The target is a MarR family transcriptional regulator from Dehalococcoides.

Target sequence: MAVVPGRKQKEADQYWVSFGTEDKYIKAGLRLEQVRVLVYRVITKSFQPLGVTPEQAIIMVEIHNSSVSMTPTRLGKIIRRDAAAVSRILGRMQKNGTINLIKDLEYKNLIRIELTPKGVEICEGIEKTIKTQHDVLFKVLNETEVESFIVMLEKINKVASDVLKNMKFKAD

Starting minibinder: SEEEALKLVRRLFRESGIEFSESGYRLVLRLASEVAAETGKSLEEVADYMVEYFAVDGSGDAAYAEEVAEFVREMLR

Predicted starting complex, target first:
Amino acid sequence: MAVVPGRKQKEADQYWVSFGTEDKYIKAGLRLEQVRVLVYRVITKSFQPLGVTPEQAIIMVEIHNSSVSMTPTRLGKIIRRDAAAVSRILGRMQKNGTINLIKDLEYKNLIRIELTPKGVEICEGIEKTIKTQHDVLFKVLNETEVESFIVMLEKINKVASDVLKNMKFKAD
Amino acid sequence: SEEEALKLVRRLFRESGIEFSESGYRLVLRLASEVAAETGKSLEEVADYMVEYFAVDGSGDAAYAEEVAEFVREMLR
């Protein structure tokens, strides 16, 4: 749940969305969402010197780490964007010199995506940045705490996934 | 016209699963238009670049929209 519009945020994060309660589960949910947003923004800001948007960073990592040749159709499924949006993003990345779009000589409607040498270098910087920023953000937790945190997140994820699957039966 | 520009911004963001309030869309339009004017890029290209920041984070925070516009301005410089 995102921070609800209409509240003044003059003193960074001191004013939370409130339901007038000290309920620990509501508090936990609000804290989880705020942390997610802040972590994302730290990482996104750290990509700026590399000249990539967060979505482009994800795309480059996916291309770099793929064991099979990447295609626009496969990429669209991974990033959950339609074909027109994928085409526009890839066009910008090609213009920026980070990827090549290669037409298959045998299957002329098939396009393959690969990183350029510049793209590989930037992708390595992205991976280093992600590692560095997560170290900075999570070193406040000791190793046992990090492991417990991951387990707790996985438990909540499972329950949330199950609840979503069942909501159709309860919409009456 | 402003109405057509607003429809374009809404379309680009909504097709990526991002929903702002109407005042949020107007803010995004204003910010994207300013960047487009300064960089010589089209409104569509600028707004589409902004989507790439929100597609991963759909918070809709007005303060973030201003920061995103600055990121895009710098990138397109």

All structures and effects described here come from a predictive model, and real binding may differ.

Problem: The template, meaning the best design so far, is at first the starting binder. If it carried Y64E in helix 4, would its predicted binding get stronger?

Solution: No, it would weaken instead. The binder's Y64 lies against target Y40 and R41. Glutamate forms a salt bridge with R41 but leaves Y40, and binder Y49 loses its hydrogen bond to target N96. The new charge pair apparently cannot replace a broad aromatic surface.

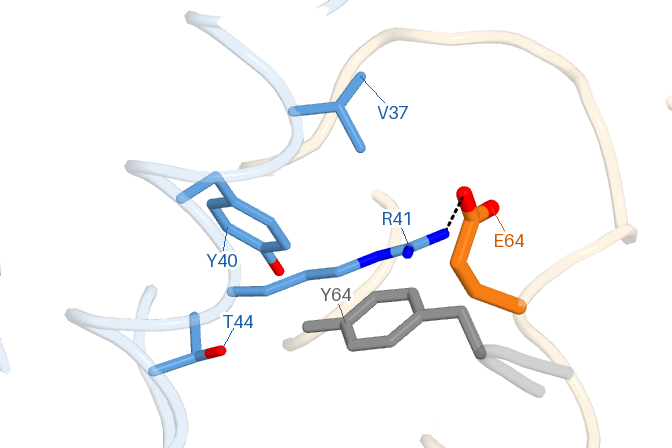
Y64E near target Y40 and R41, with the old side chain gray, the new one orange and the target's residues blue. Throughout, dashed lines are the polar contacts of just the one model drawn; a bond that most other predictions lack is treated as absent in the text.

Problem: Does V56T, in helix 3, make this a better binder in the model?

Solution: Yes, it does. Valine nestles among target Y40, P54, E55 and I58. Threonine, similar in shape, keeps all but P54 and adds a hydrogen bond to Y40. Binder D57 gains a backbone hydrogen bond to Y40 too, though it loses a salt bridge to target R36. Closer engagement of Y40 may explain the gain. This design becomes the template.

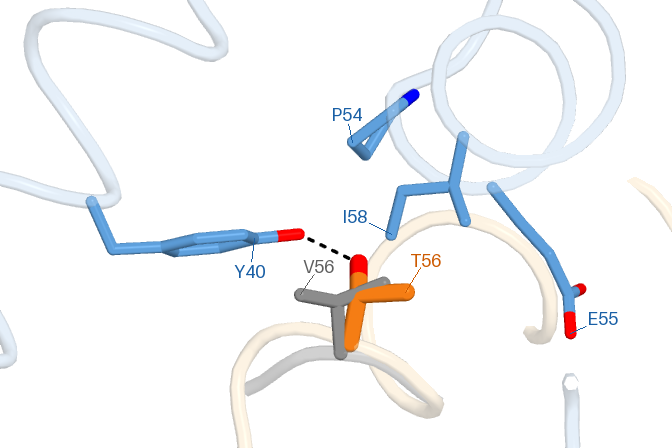
V56T among target Y40, P54, E55 and I58.

Problem: Is the D57N variant, also in helix 3, predicted to outperform the template at binding?

Solution: No, it underperforms badly. In the template, binder D57 forms a salt bridge with target R41. Neutral asparagine hydrogen-bonds to target R36 but cannot keep that bridge, and binder S59 also lets go of R41. Although binder E67 now pairs with the arginine, the charge seems to be needed at position 57.

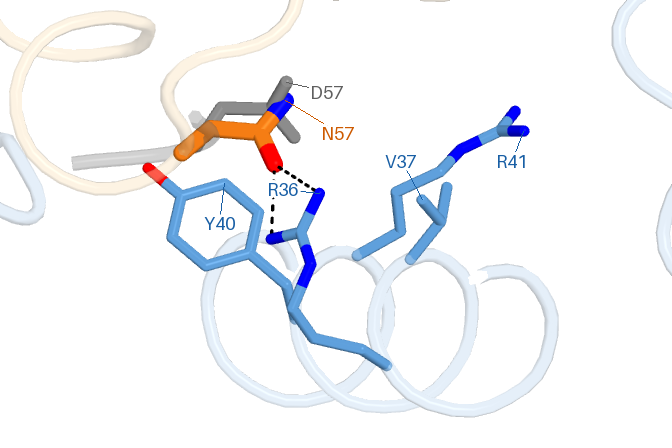
D57N with target R36, Y40 and R41.

Problem: With E67R in helix 4, would the binder be expected to hold the target more tightly?

Solution: No, much more loosely. The binder's E67 only grazes target K45, and arginine finds no lasting partner. Elsewhere, binder Y49 and Y53 lose hydrogen bonds to target N96 and Y40. The local contacts explain little, but a positive charge is plausibly unwelcome near target K45 and R41.

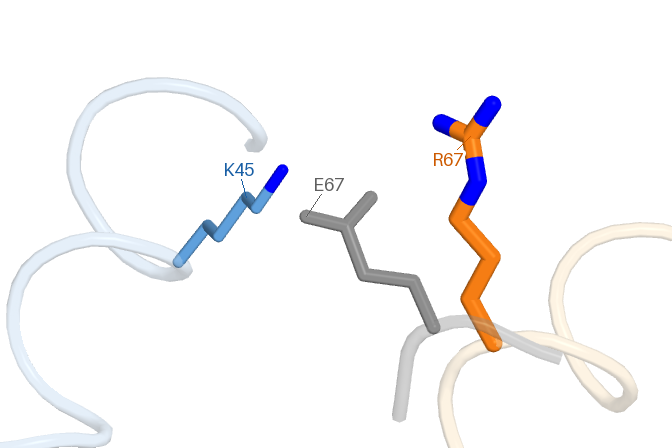
E67R and target K45.

Problem: Does the model make a better binder of the design with E52L, in helix 3?

Solution: No, a far worse one. The binder's E52 hydrogen-bonds to target T53 and Q56, rests against target E55 and forms a salt bridge with target R92. Leucine offers bulk but can make none of those polar bonds, and the model no longer places the binder with any certainty. The glutamate looks like an anchor.

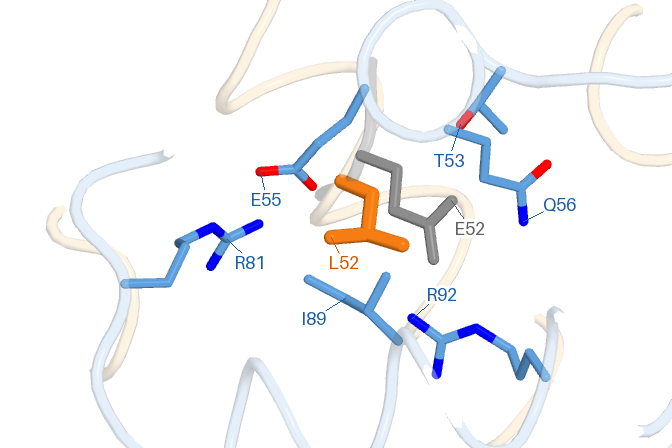
E52L with target T53, E55, Q56 and R92.

Problem: Does the F71S variant, in helix 4, beat the template in predicted binding?

Solution: No, it falls behind. The binder's F71 lies across target K45 and Q48, which little serine hardly reaches. Binder Y53 also loses its contact with target T44 and its hydrogen bonds to Y40 and Q48. The ring probably both covers the target helix and steadies that tyrosine.

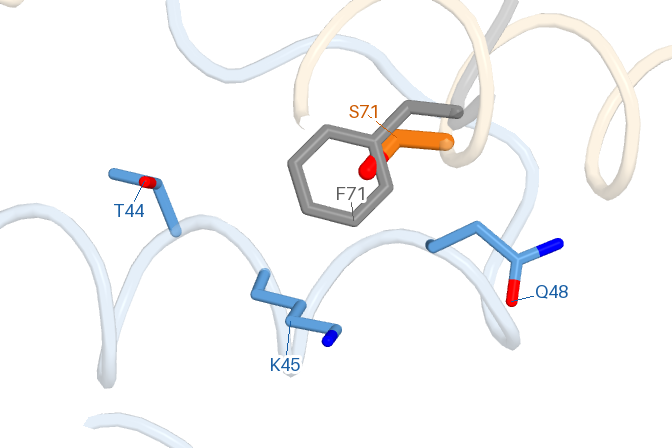
F71S beside target T44, K45 and Q48.

Problem: If the binder carried E52A, would its computed binding get stronger?

Solution: No, it would weaken sharply. Alanine removes the group that bonds to target T53, Q56 and R92, and again no reliable arrangement of the complex emerges. Since a small side chain fares as poorly as leucine, the likely cause in both designs is the missing carboxylate.

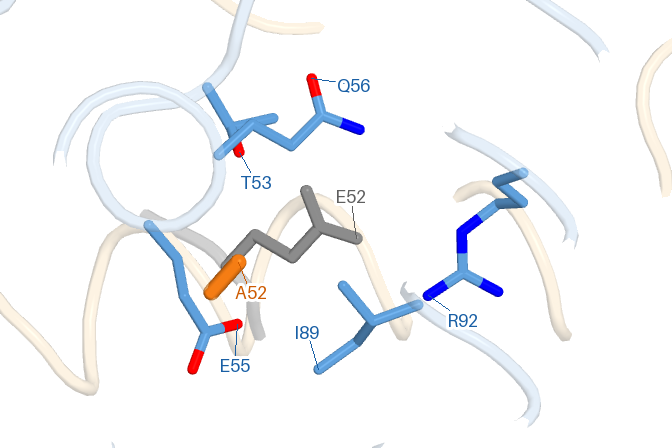
E52A with target T53, Q56 and R92.

Problem: Does A55E, in helix 3, yield a better binder by prediction?

Solution: No, a much worse one. The binder's A55 only brushes target E55 and R81. Glutamate forms salt bridges with target R81 and R88, but binder S16 stops resting against R81, and binder Y53 loses hydrogen bonds to target Y40 and Q48. Perhaps the longer, charged side chain disturbs more than its bridges repay.

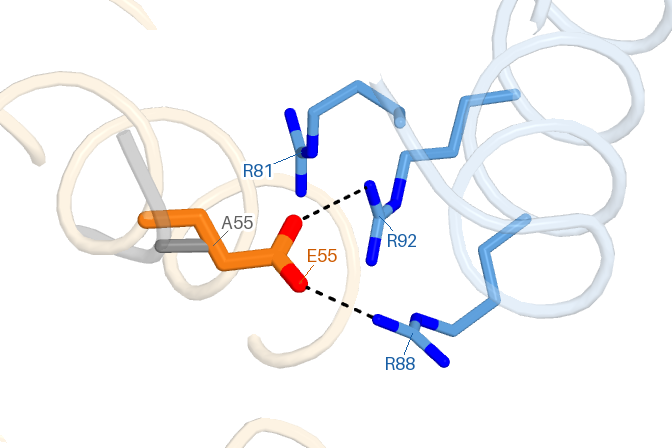
A55E with target R81, R88 and R92, the old binder overlaid on the new pose.

Problem: Is the D57G variant expected to outperform the template?

Solution: No, it underperforms by a wide margin. Glycine keeps the backbone hydrogen bond to target R36 but loses the contacts with target Y40 and R41, and the binder sits differently. As with asparagine, binder S59 releases R41 while E67 takes it up. Glycine may also loosen the helix, but both swaps point to the lost charge.

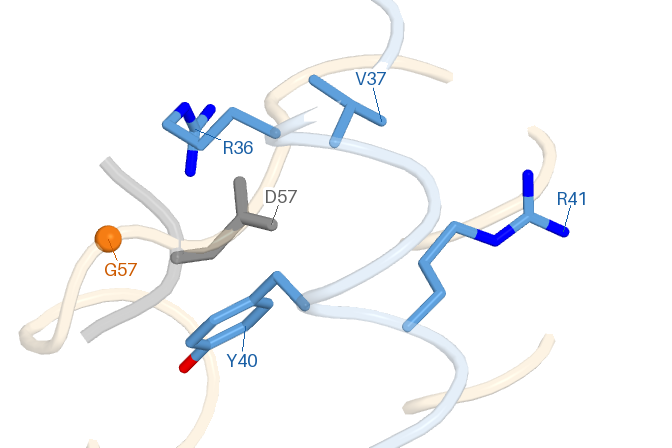
D57G with target R36, Y40 and R41.

Problem: Would M75H, in helix 4, strengthen binding in the model?

Solution: No, it would weaken it. The binder's M75 stretches along a target loop, touching G51, V52 and T53. Histidine keeps G51 and V52 but misses T53, and binder Y49 loses its hydrogen bond to target N96. A flexible, nonpolar chain presumably follows this loop better than a rigid, polar ring.

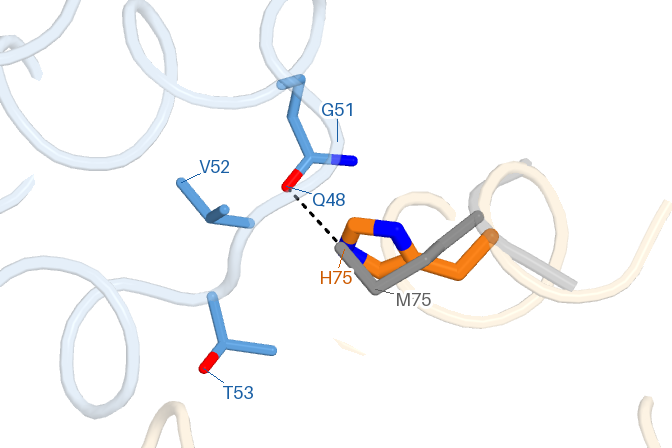
M75H along target G51, V52 and T53.

Problem: Is R11P, in helix 1, predicted to make this a better binder?

Solution: No, a far worse one. The binder's R11 sits near the like charge of target R88. Proline removes that repulsion and makes no stable contact itself, while binder D57 loses its salt bridge to target R41. Proline lacks the backbone NH that a helix needs, so a distorted helix 1 is a reasonable suspect.

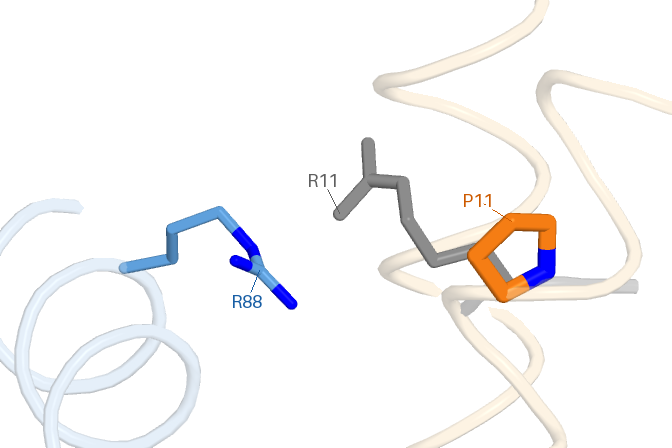
R11P and target R88.

Problem: Does the T56F variant, in helix 3, outperform the template in computed binding?

Solution: Yes, it outperforms. Phenylalanine gives up threonine's hydrogen bond to target Y40 and its contact with target E55. It still touches Y40 and I58, however, and also reaches target P54 and I43. Binder Y53 and F71 gain contacts with target Q48 and T44, respectively. Filling this largely hydrophobic patch seems worth more than the hydrogen bonds lost here and nearby. This design becomes the template.

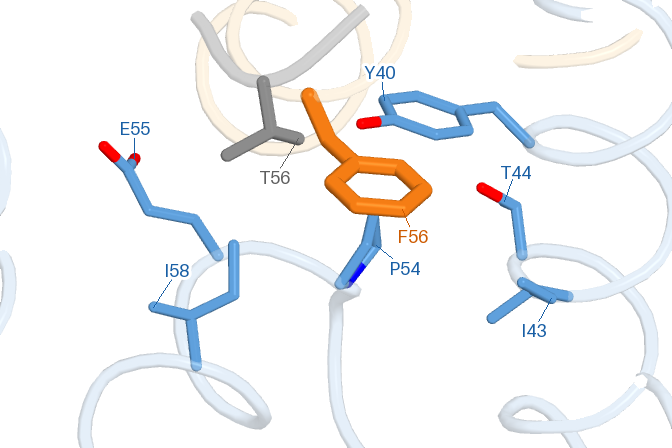
T56F among target Y40, I43, P54 and I58.

Problem: If the binder carried G17I, in the loop after helix 1, would its predicted grip tighten?

Solution: No, it would slacken greatly. Glycine has no regular partner, whereas isoleucine touches target R80. But the binder moves, and its F56 slips off target I43 and P54. The loop may need a backbone shape that glycine adopts easily and branched isoleucine resists.

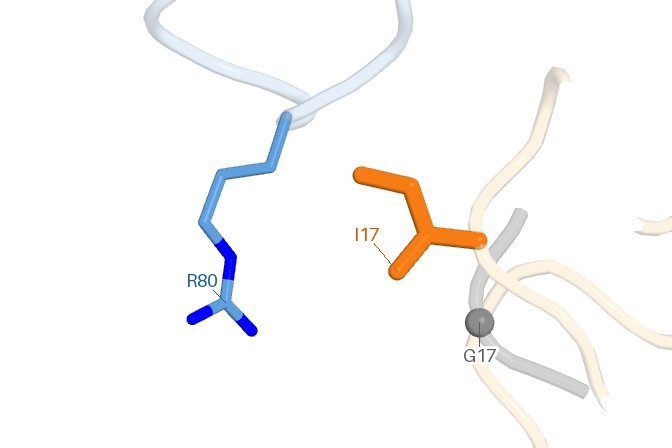
G17I and target R80.

Problem: Does S16E, in helix 1, improve the binder in the model?

Solution: No, it makes it worse. The binder's S16 touches and hydrogen-bonds to target R81. Glutamate turns that bond into a salt bridge, but binder F56 loses target I43. As with A55E, offering R81 an acid brings no benefit, possibly because accommodating it disturbs the fit elsewhere.

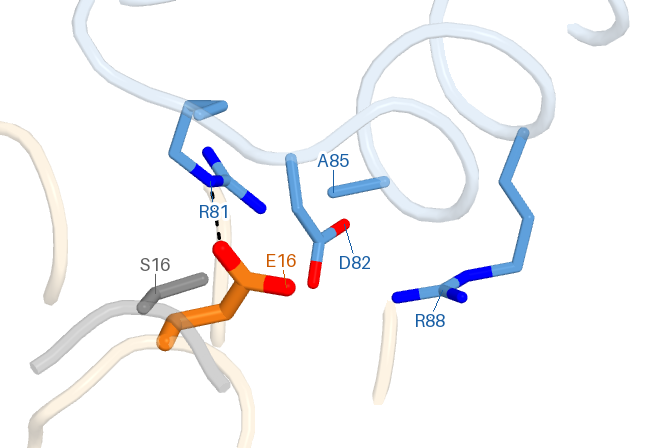
S16E with target R81, D82 and R88.

Problem: Is the S59V variant, in the loop after helix 3, expected to bind better than the template?

Solution: No, it trails far behind. The binder's S59 hydrogen-bonds to target R41, which valine's side chain cannot do. The binder repositions, and its F56 loses target Y40 and I43. The small hydroxyl probably helps hold this loop and the neighboring helix in place.

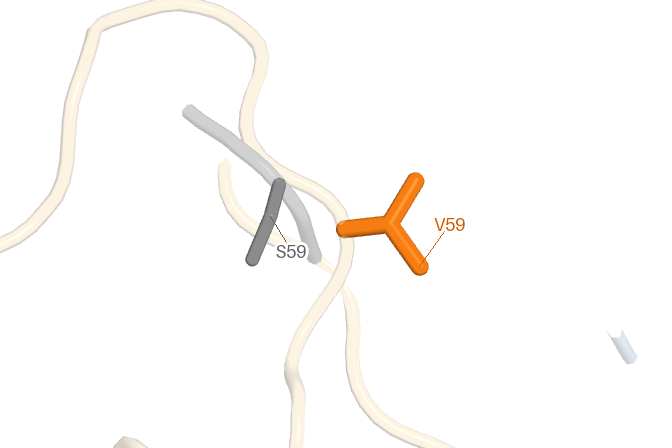
S59V, with the old binder overlaid on the new pose and no target residue near enough to draw.

Problem: With D48A in helix 3, would modelled binding get stronger?

Solution: No, it would become much weaker. The binder's D48 forms salt bridges with both target R88 and R92, while alanine merely skims R92. The binder settles differently, and its F56 loses target I43. The aspartate appears to secure this side of the interface by holding the two arginines.

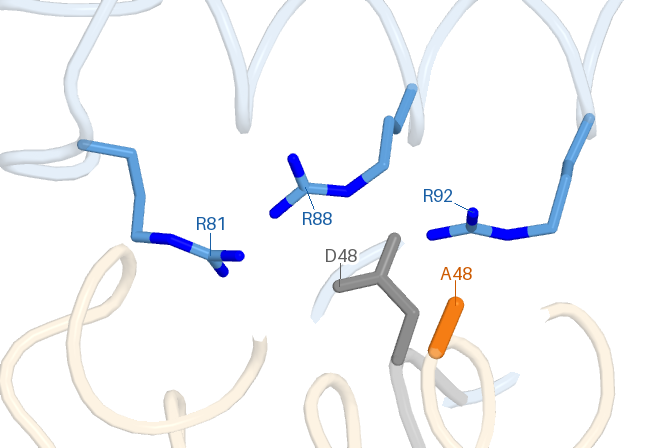
D48A with target R88 and R92.

The best design overall is the T56F variant. It differs from the start only by V56F, reached through threonine, and is predicted to bind far better, with a confidently modelled interface.

Final sequence: SEEEALKLVRRLFRESGIEFSESGYRLVLRLASEVAAETGKSLEEVADYMVEYFAFDGSGDAAYAEEVAEFVREMLR

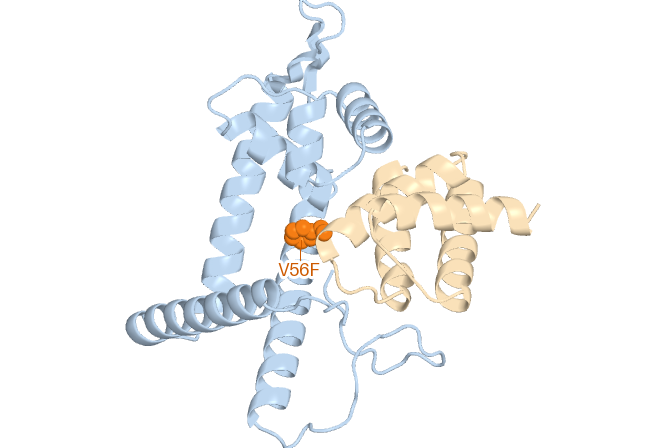
The whole final complex, with the target pale blue, the binder pale orange and the side chain changed from the start shown as orange spheres.

What, then, does this target want? The predictions favor a large aromatic side chain at binder position 56, against target Y40, I43, P54 and I58. Around it they favor aromatic Y64 and F71 along the target helix bearing R41 and Q48, and flexible M75 on the target's G51 to T53 loop. Binder Y49 and Y53 also line the interface, though neither is tested by a swap.

They also favor precisely placed acids on the binder: D48 for target R88 and R92, E52 for target T53, Q56 and R92, and D57 for target R41. Small hydroxyls suit binder positions 16 and 59, and glycine suits 17.

They disfavor removing those acids, putting proline in helix 1, placing arginine at binder position 67, and adding glutamate at 16, 55 or 64. In these models, a new salt bridge is no assurance of better binding when existing contacts are lost along with it.